User: Which surface does this nanobody cover on its target, a YfiR family protein from an Acidobacteriota bacterium?

Target: MFTEDPRGFCLRTLLSRARFLALGLLLPTAAASGSVFAQDAPVPAEIQAVIFKKVFAYVRTLSTGTSPPVVILYDEASTKSMNEIRKAFEQVNIETIAVQEADLTNRIREGSVVYLATPRGSFRQVLQKNRTLSITGFPALVQRGEASIGLALQDSKPKIVVNLTALKAEGHEVASNLLQLAQVIQ

Starting nanobody: QVQLVETGGGLVQAGGSLRLSCAASGSVSALDAMGWFRQAPGKEREFVATIKLPDGSTYYADSVKGRFTISRDNGKNMVYLQMHSLKPEDTAIYYCAATLIQRGLGESDYDYWGQGTQVTVSS

A model of the two together, with the target as the first chain:
């Protein structure tokens, strides 16, 4: 069998995404001054996927030895963000399924991981009923308890944010080692 | 979005010294730690040394303690491995590695990898 170059995935993806990251610095100038979520400087999708993959190992209630597909919930306005996180998860060998709200209930299973790619709407009841693990790149969703685990920027570094109430309502527990690294919301 | 490039490998006699360099580029402000692993022919890749970028804390494999020193530049985008008292057993491909969240010292705990640089210690 062929030997894999350990750098092949990173190099091609990173070069393409580095140019988009430079354009992403235009987000602070987004004239949508009323859009709270557009004013946050989100963690780049490629970094999100790497960190979330590591986070899954700390969630004691996820199935061990299995990597179920991450269900990416998006709307038309967040299609670009959905495509970016989908490619980023693929680069770390996580399978994904992209769905919109109308299809969410039909596509999730008990114990599914759901990535909220939209800051709009509320899906808490469906997510809790199905004992999903909700994750997001929008820290405001974690603050409000619409998602259990997210990522924020603190001093230009990614910071894991955990809402313990939301997490427990979804039927999940995390190792204390993760909580030591995270900003924890009760 | 993080690229790592090693330099400084080569051939050296036993008892000699060599300094490896690793340049990081891209989203380097997100990195939590950088370090070195090595892979000898027919062996698994093994941890050598790591440095936490926020506070400069270092960790070493027992086999290199006292002989190798990991360090970084003030900008935190260059990491060095100074190797002294080299032995034939140190012969390997040396890989620079970096992680966004350091939780352990295993290969699976590191997220980004360089292409490797060969170090050969002749007896």
């Amino acid at each position: 069998m062929f030997t894999e170059d350990p750098r092949g995935f990173c190099l091609r993806t990173l070069l393409s995404r580095a140019r988009f990251l430079a354009l992403g610095l235009l987000l602070p100038t987004a004239a949508a001054s009323g859009s709270v979520f557009a004013q946050d400087a989100p963690v780049p999708a490629e970094i999100q996927a790497v960190i979330f993959k590591k986070v899954f190992a700390y969630v004691r209630t996820l199935s061990t030895g299995t990597s179920p597909p991450v269900v990416i919930l998006y709307d038309e306005a967040s299609t670009k963000s959905m495509n970016e996180i989908r490619k980023a998860f693929e680069q770390v060998n996580i399978e994904t399924i992209a769905v919109q709200e109308a299809d969410l209930t039909n596509r999730i299973r008990e114990g599914s991981v759901v990535y909220l790619a939209t800051p709009r709407g509320s899906f808490r009841q469906v997510l809790q009923k199905n004992r999903t693990l909700s994750i997001t790149g929008f820290p405001a969703l974690v603050q409000r308890g619409e998602a259990s685990i997210g990522l924020a920027l603190q001093d230009s570094k990614p910071k894991i944010v955990v809402n313990l109430t939301a997490l427990k309502a979804e039927g999940h527990e995390v190792a204390s080692n993760l909580l030591q690294l995270a900003q924890v919301i009760q | 979005q993080v690229q790592l490039v090693e330099t400084g490998g080569g051939l050296v006699q036993a008892g000699g010294s060599l300094r490896l360099s690793c340049a990081a580029s891209g989203s380097v402000s997100a990195l939590d730690a950088m370090g070195w692993f090595r892979q000898a022919p027919g062996k698994e890749r093994e941890f050598v040394a790591t440095i936490k970028l926020p506070d400069g804390s270092t960790y070493y494999a027992d086999s290199v303690k006292g002989r190798f020193t990991i360090s970084r530049d003030n900008g935190k985008n260059m990491v060095y491995l100074q190797m002294h008292s080299l032995k034939p057993e140190d012969t390997a491909i040396y890989y620079c590695a970096a992680t966004l969240i350091q939780r352990g010292l295993g290969e699976s705990d590191y997220d980004y990898w360089g292409q490797g640089t060969q170090v050969t210690v002749s007896s």

Expert: It covers a patch of helices and the neighbouring strands and loops, mainly using CDR3 and CDR1. All structures and outcomes here are computed, and no measurement confirms them. Numbering runs sequentially along each chain, without an antibody scheme.

User: In the binder's CDR3, Tyr112 only grazes target Ile47 and Val50. What does Tyr112 to Gln do?

Expert: It is predicted to be harmful. The variant has no reliable pose, so contacts cannot explain the loss.

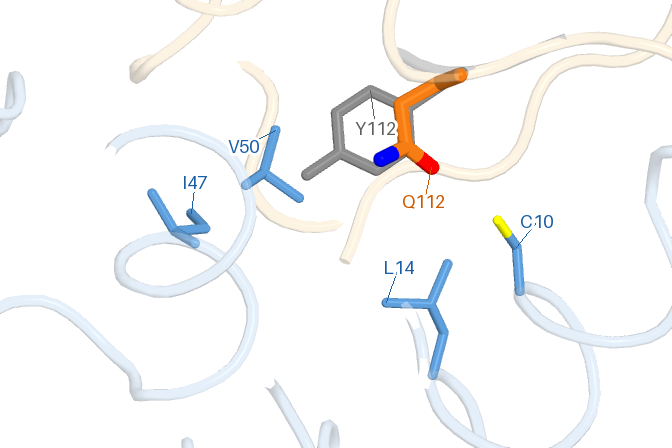
Tyr112 to Gln, overlaid on the earlier pose near target Ile47 and Val50, with the old side chain gray, the new one orange and target residues blue. The close-ups each come from a single predicted structure, whose polar contacts are dashed; the text follows the consensus of the predictions, so the two can differ.

User: Binder Leu31, in CDR1, makes a backbone hydrogen bond to target Lys157. How about Leu31 to Thr?

Expert: This comes out behind in the prediction, with the pose uncertain. Threonine could make the same backbone bond, so leucine's greasy bulk may serve to support the loop.

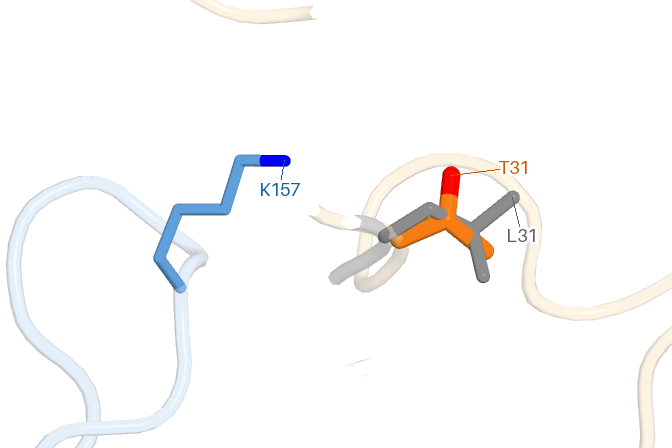
Leu31 to Thr near target Lys157.

User: Asp111 in CDR3 rests against target Val50 and forms a salt bridge with target Lys54. What about Asp111 to Trp?

Expert: The mutation is predicted to be harmful, and no dependable pose emerges. Tryptophan cannot pair with the lysine's charge, which is a plausible cause.

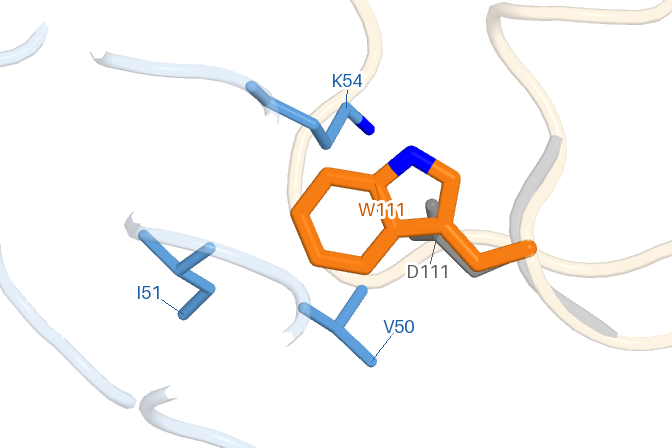
Asp111 to Trp, overlaid on the earlier pose near target Val50, Ile51 and Lys54.

User: Ala30 in CDR1 touches target Pro158. What happens with Ala30 to Tyr?

Expert: It comes out ahead in the prediction and becomes the working design. The pose shifts, and the ring lies against target Pro44 and Ile47 as well as Pro158. It probably covers nonpolar surface that alanine cannot reach.

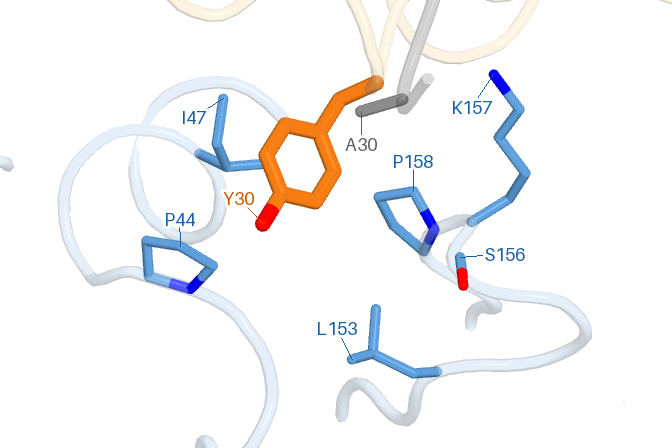
Ala30 to Tyr among target Pro44, Ile47 and Pro158.

User: Binder Tyr112 still just brushes target Ile47 and Val50. And Tyr112 to Val?

Expert: That is predicted to be very harmful, leaving no trustworthy pose. With polar glutamine and short valine both behind, this position may need a large, mostly nonpolar side chain, perhaps to support CDR3.

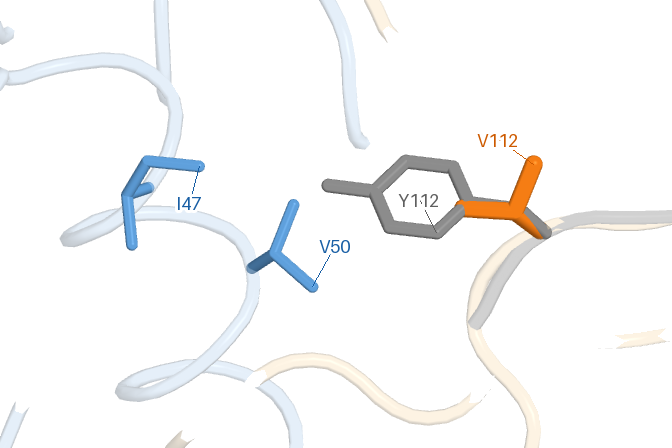
Tyr112 to Val, overlaid on the earlier pose near target Ile47 and Val50.

User: Binder Pro54, in CDR2, has no lasting target contact, while Thr99 in CDR3 hydrogen bonds to target Lys54. What if Pro54 to Lys and Thr99 to Ser come together?

Expert: The pair is predicted to be helpful, and both join the working design. The binder's new Lys54 forms a salt bridge with target Asp155, while Ser99 holds no steady contact. Target Lys54 gains a backbone hydrogen bond with binder Ser108 and loses one with binder Ile101, which also leaves target Leu181. Neither mutation can take the credit alone.

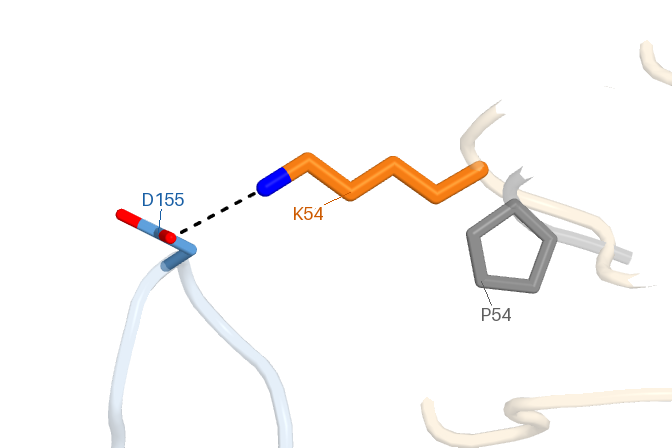
Pro54 to Lys in the binder, near target Asp155.

User: Ile101 in CDR3 sits against target Ile51 and Ile160. How does Ile101 to Leu fare?

Expert: It comes out behind in the prediction. Leucine touches the same two residues, and binder Gln1 gains a hydrogen bond to target Gln91, so the contacts do not explain the drop.

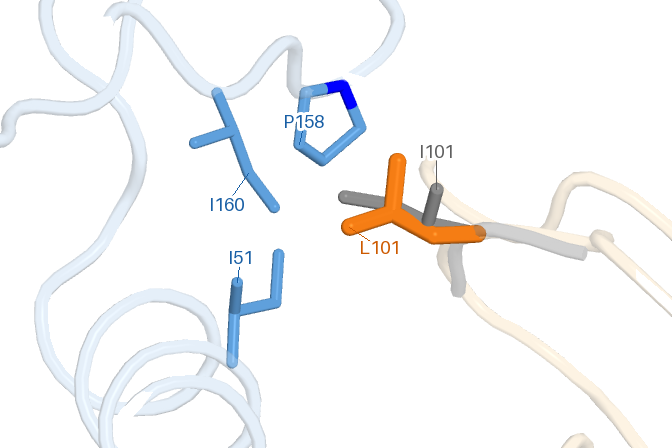
Ile101 to Leu near target Ile51, Pro158 and Ile160.

User: Arg103 in CDR3 now lies against target Leu181 and Lys54, close to that lysine's positive charge. What about Arg103 to Ile?

Expert: This is predicted to be helpful and is carried forward. Isoleucine nestles among target Lys54, Tyr58, Asn177, Leu178 and Leu181, probably relieving charge repulsion while filling a largely nonpolar pocket. Binder Ser99 and the Ile101 backbone now hydrogen bond to target Lys54 in place of Ser108. Ile101 also reaches target Pro158, while binder Tyr30 loses touch with target Leu153.

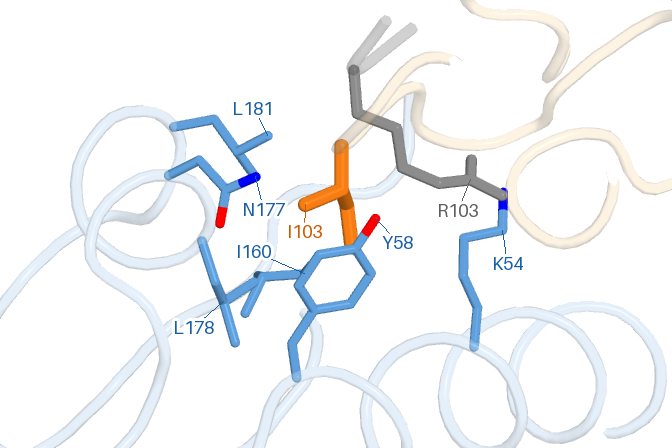
Arg103 to Ile among target Lys54, Tyr58, Asn177, Leu178 and Leu181.

User: Binder Tyr30 covers target Pro44, Ile47 and Pro158. What does Tyr30 to His do?

Expert: The prediction is about level, so Tyr30 stays. Histidine keeps Ile47 and Pro158, gives up Pro44 and hydrogen bonds to the backbone of target Ser156. That bond may offset the smaller ring.

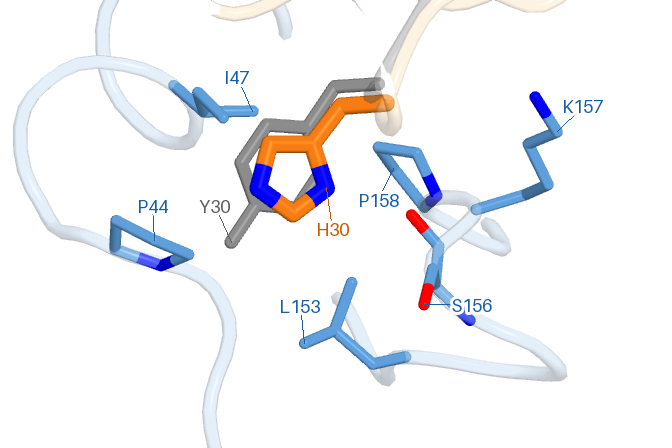
Tyr30 to His near target Pro44, Ile47, Ser156 and Pro158.

User: Binder Ile101 now touches target Ile51, Pro158, Ile160 and Leu181, with a backbone bond to target Lys54. How does Ile101 to Leu fare in this setting?

Expert: Here it is predicted to be harmless, though without gain, and Ile101 remains. Leucine keeps Ile51, Ile160 and the backbone bond but loses Pro158 and Leu181, while binder Lys54 settles against target Asp155. The cost of this swap seems to depend on the surrounding loop.

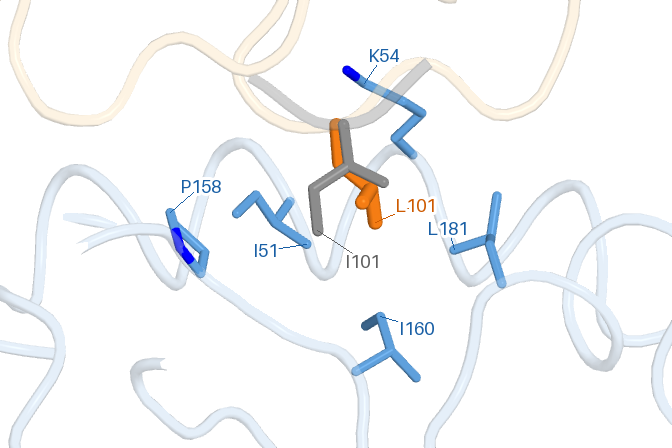
Ile101 to Leu among target Ile51, Lys54, Pro158, Ile160 and Leu181.

User: Binder Ile103 fills the pocket of target Lys54, Tyr58, Asn177, Leu178 and Leu181. What about Ile103 to Gln?

Expert: The variant comes out behind in the prediction. Glutamine hydrogen bonds to Tyr58 and touches Leu181 but loses the rest. Binder Ser99 and Ile101 also lose their bonds to target Lys54, and new contacts in CDR1 do not compensate. Glutamine carries no charge, so isoleucine's advantage probably includes nonpolar packing as well as relief from repulsion.

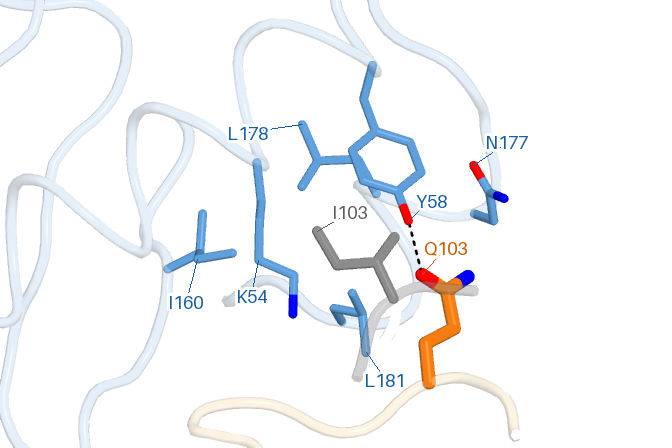
Ile103 to Gln among target Lys54, Tyr58, Leu178 and Leu181.

User: Leu100 in CDR3 lies on target Ile47, Val50 and Ile51, and binder Tyr112 skims the first two. What of Leu100 to Phe together with Tyr112 to Met?

Expert: Together they are predicted to be harmless, but neither is kept. Phenylalanine covers the same three residues, and methionine makes no lasting contact. Methionine's long nonpolar chain may supply what glutamine and valine lack, although Phe100 could be masking a loss.

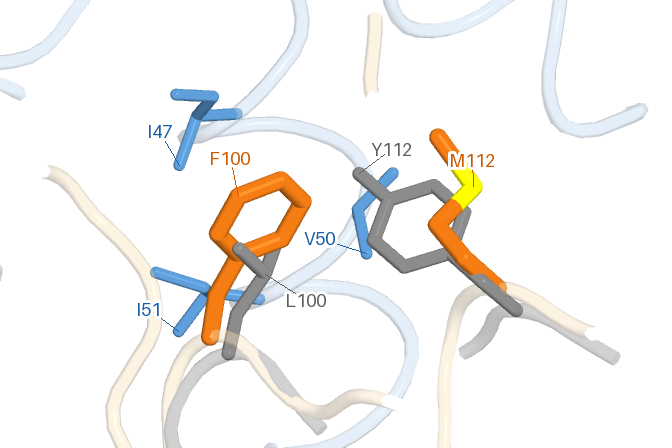
Leu100 to Phe and Tyr112 to Met near target Ile47, Val50 and Ile51.

User: Binder Asp111 still touches target Val50 and pairs with target Lys54. And Asp111 to Asn?

Expert: It comes out far behind in the prediction. Asparagine keeps Val50, but the salt bridge is gone. Target Lys54 also loses its bonds to binder Ser99 and Ile101, gaining one to Ser108. Asparagine is nearly aspartate's shape, so the negative charge is very likely what matters, which also fits the tryptophan result.

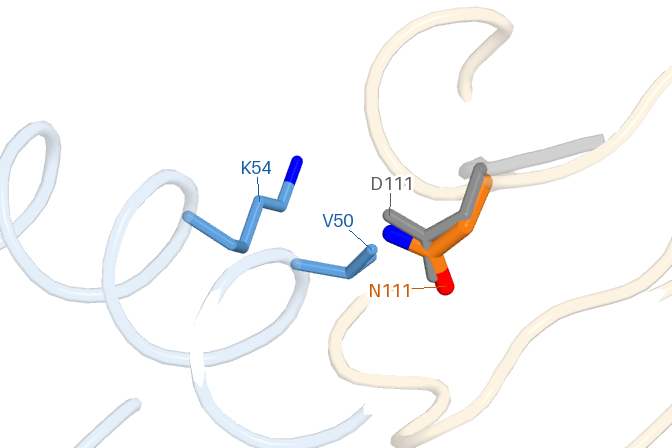
Asp111 to Asn near target Val50 and Lys54.

User: Binder Leu31 bonds to target Lys157 through its backbone. What does Leu31 to Phe do?

Expert: It is predicted to be harmless, and the working design keeps leucine. The backbone bond persists. Since phenylalanine serves and threonine falls behind, nonpolar bulk may help hold CDR1 in shape.

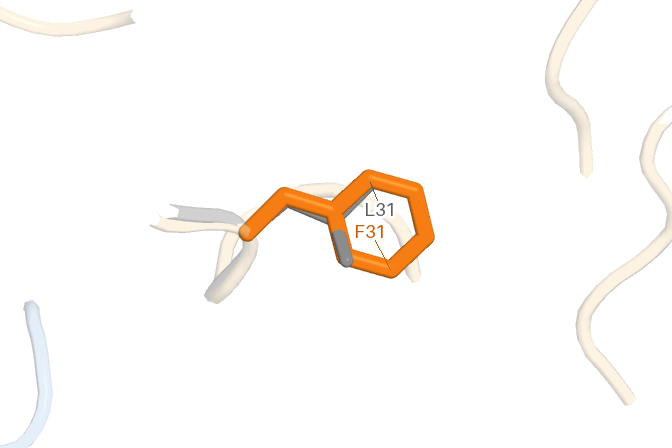
Leu31 to Phe, with no target residue close enough to be drawn.

User: The binder's Lys54 has its salt bridge to target Asp155. How about Lys54 to Asn?

Expert: The prediction hardly moves, and lysine stays. Asparagine has no steady contact, so the bridge appears to add little. The earlier paired gain may owe more to losing the proline or to Ser99.

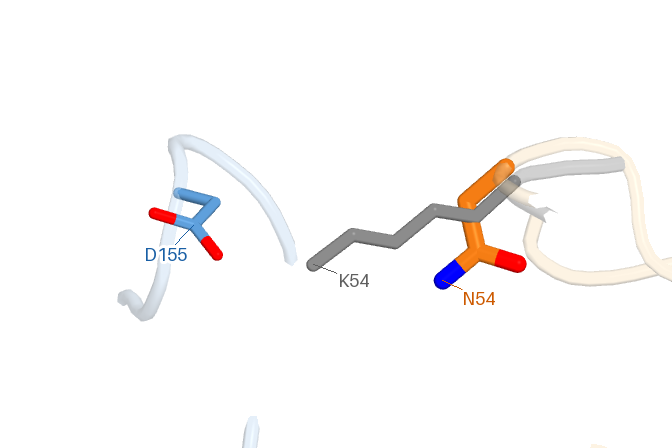
Lys54 to Asn in the binder, near target Asp155.

User: Binder Ser99 hydrogen bonds to target Lys54. What happens with Ser99 to Arg?

Expert: It comes out about even in the prediction and is not kept. Arginine only grazes the lysine, and the binder's CDR3 loses contacts with target Tyr58, Pro158 and Asn177. New hydrogen bonds from binder Gln1 to target Glu46 and Gln91, and from binder Ser27 to Glu46, may balance those losses.

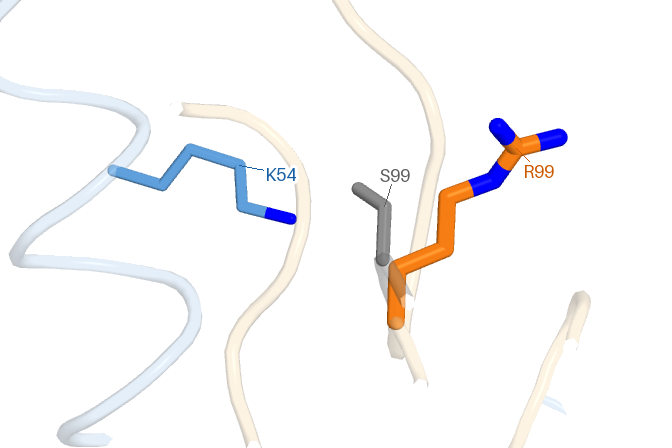
Ser99 to Arg near target Lys54.

User: Which design is best overall, and what does this target want?

Expert: The best carries Ala30 to Tyr, Pro54 to Lys, Thr99 to Ser and Arg103 to Ile. It comes out far ahead of the start in the prediction, with a confidently modelled interface.

Final nanobody: QVQLVETGGGLVQAGGSLRLSCAASGSVSYLDAMGWFRQAPGKEREFVATIKLKDGSTYYADSVKGRFTISRDNGKNMVYLQMHSLKPEDTAIYYCAASLIQIGLGESDYDYWGQGTQVTVSS

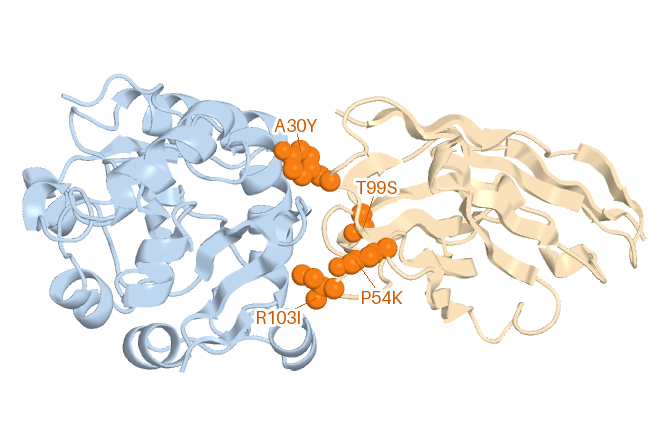
The whole final complex, with the target pale blue, the binder pale orange and side chains that differ from the start as orange spheres.

The predictions favor a negative charge at binder position 111 to meet target Lys54, which also bonds to the backbones of binder Ile101 and Asp109. Around that pair they favor nonpolar CDR3 side chains: leucine or possibly phenylalanine at 100 over target Ile47, Val50 and Ile51, isoleucine at 101 against target Ile51 and Ile160, and isoleucine at 103 in the pocket by target Tyr58, Leu178 and Leu181. In CDR1, they favor a ring at 30 against target Ile47 and Pro158.

Binder positions 54 and 99 look more tolerant. The changes to avoid, by these predictions, are removing the charge at 111, placing arginine or glutamine at 103, and putting smaller polar or short branched side chains at 31 or 112, even though those two side chains have little contact with the target.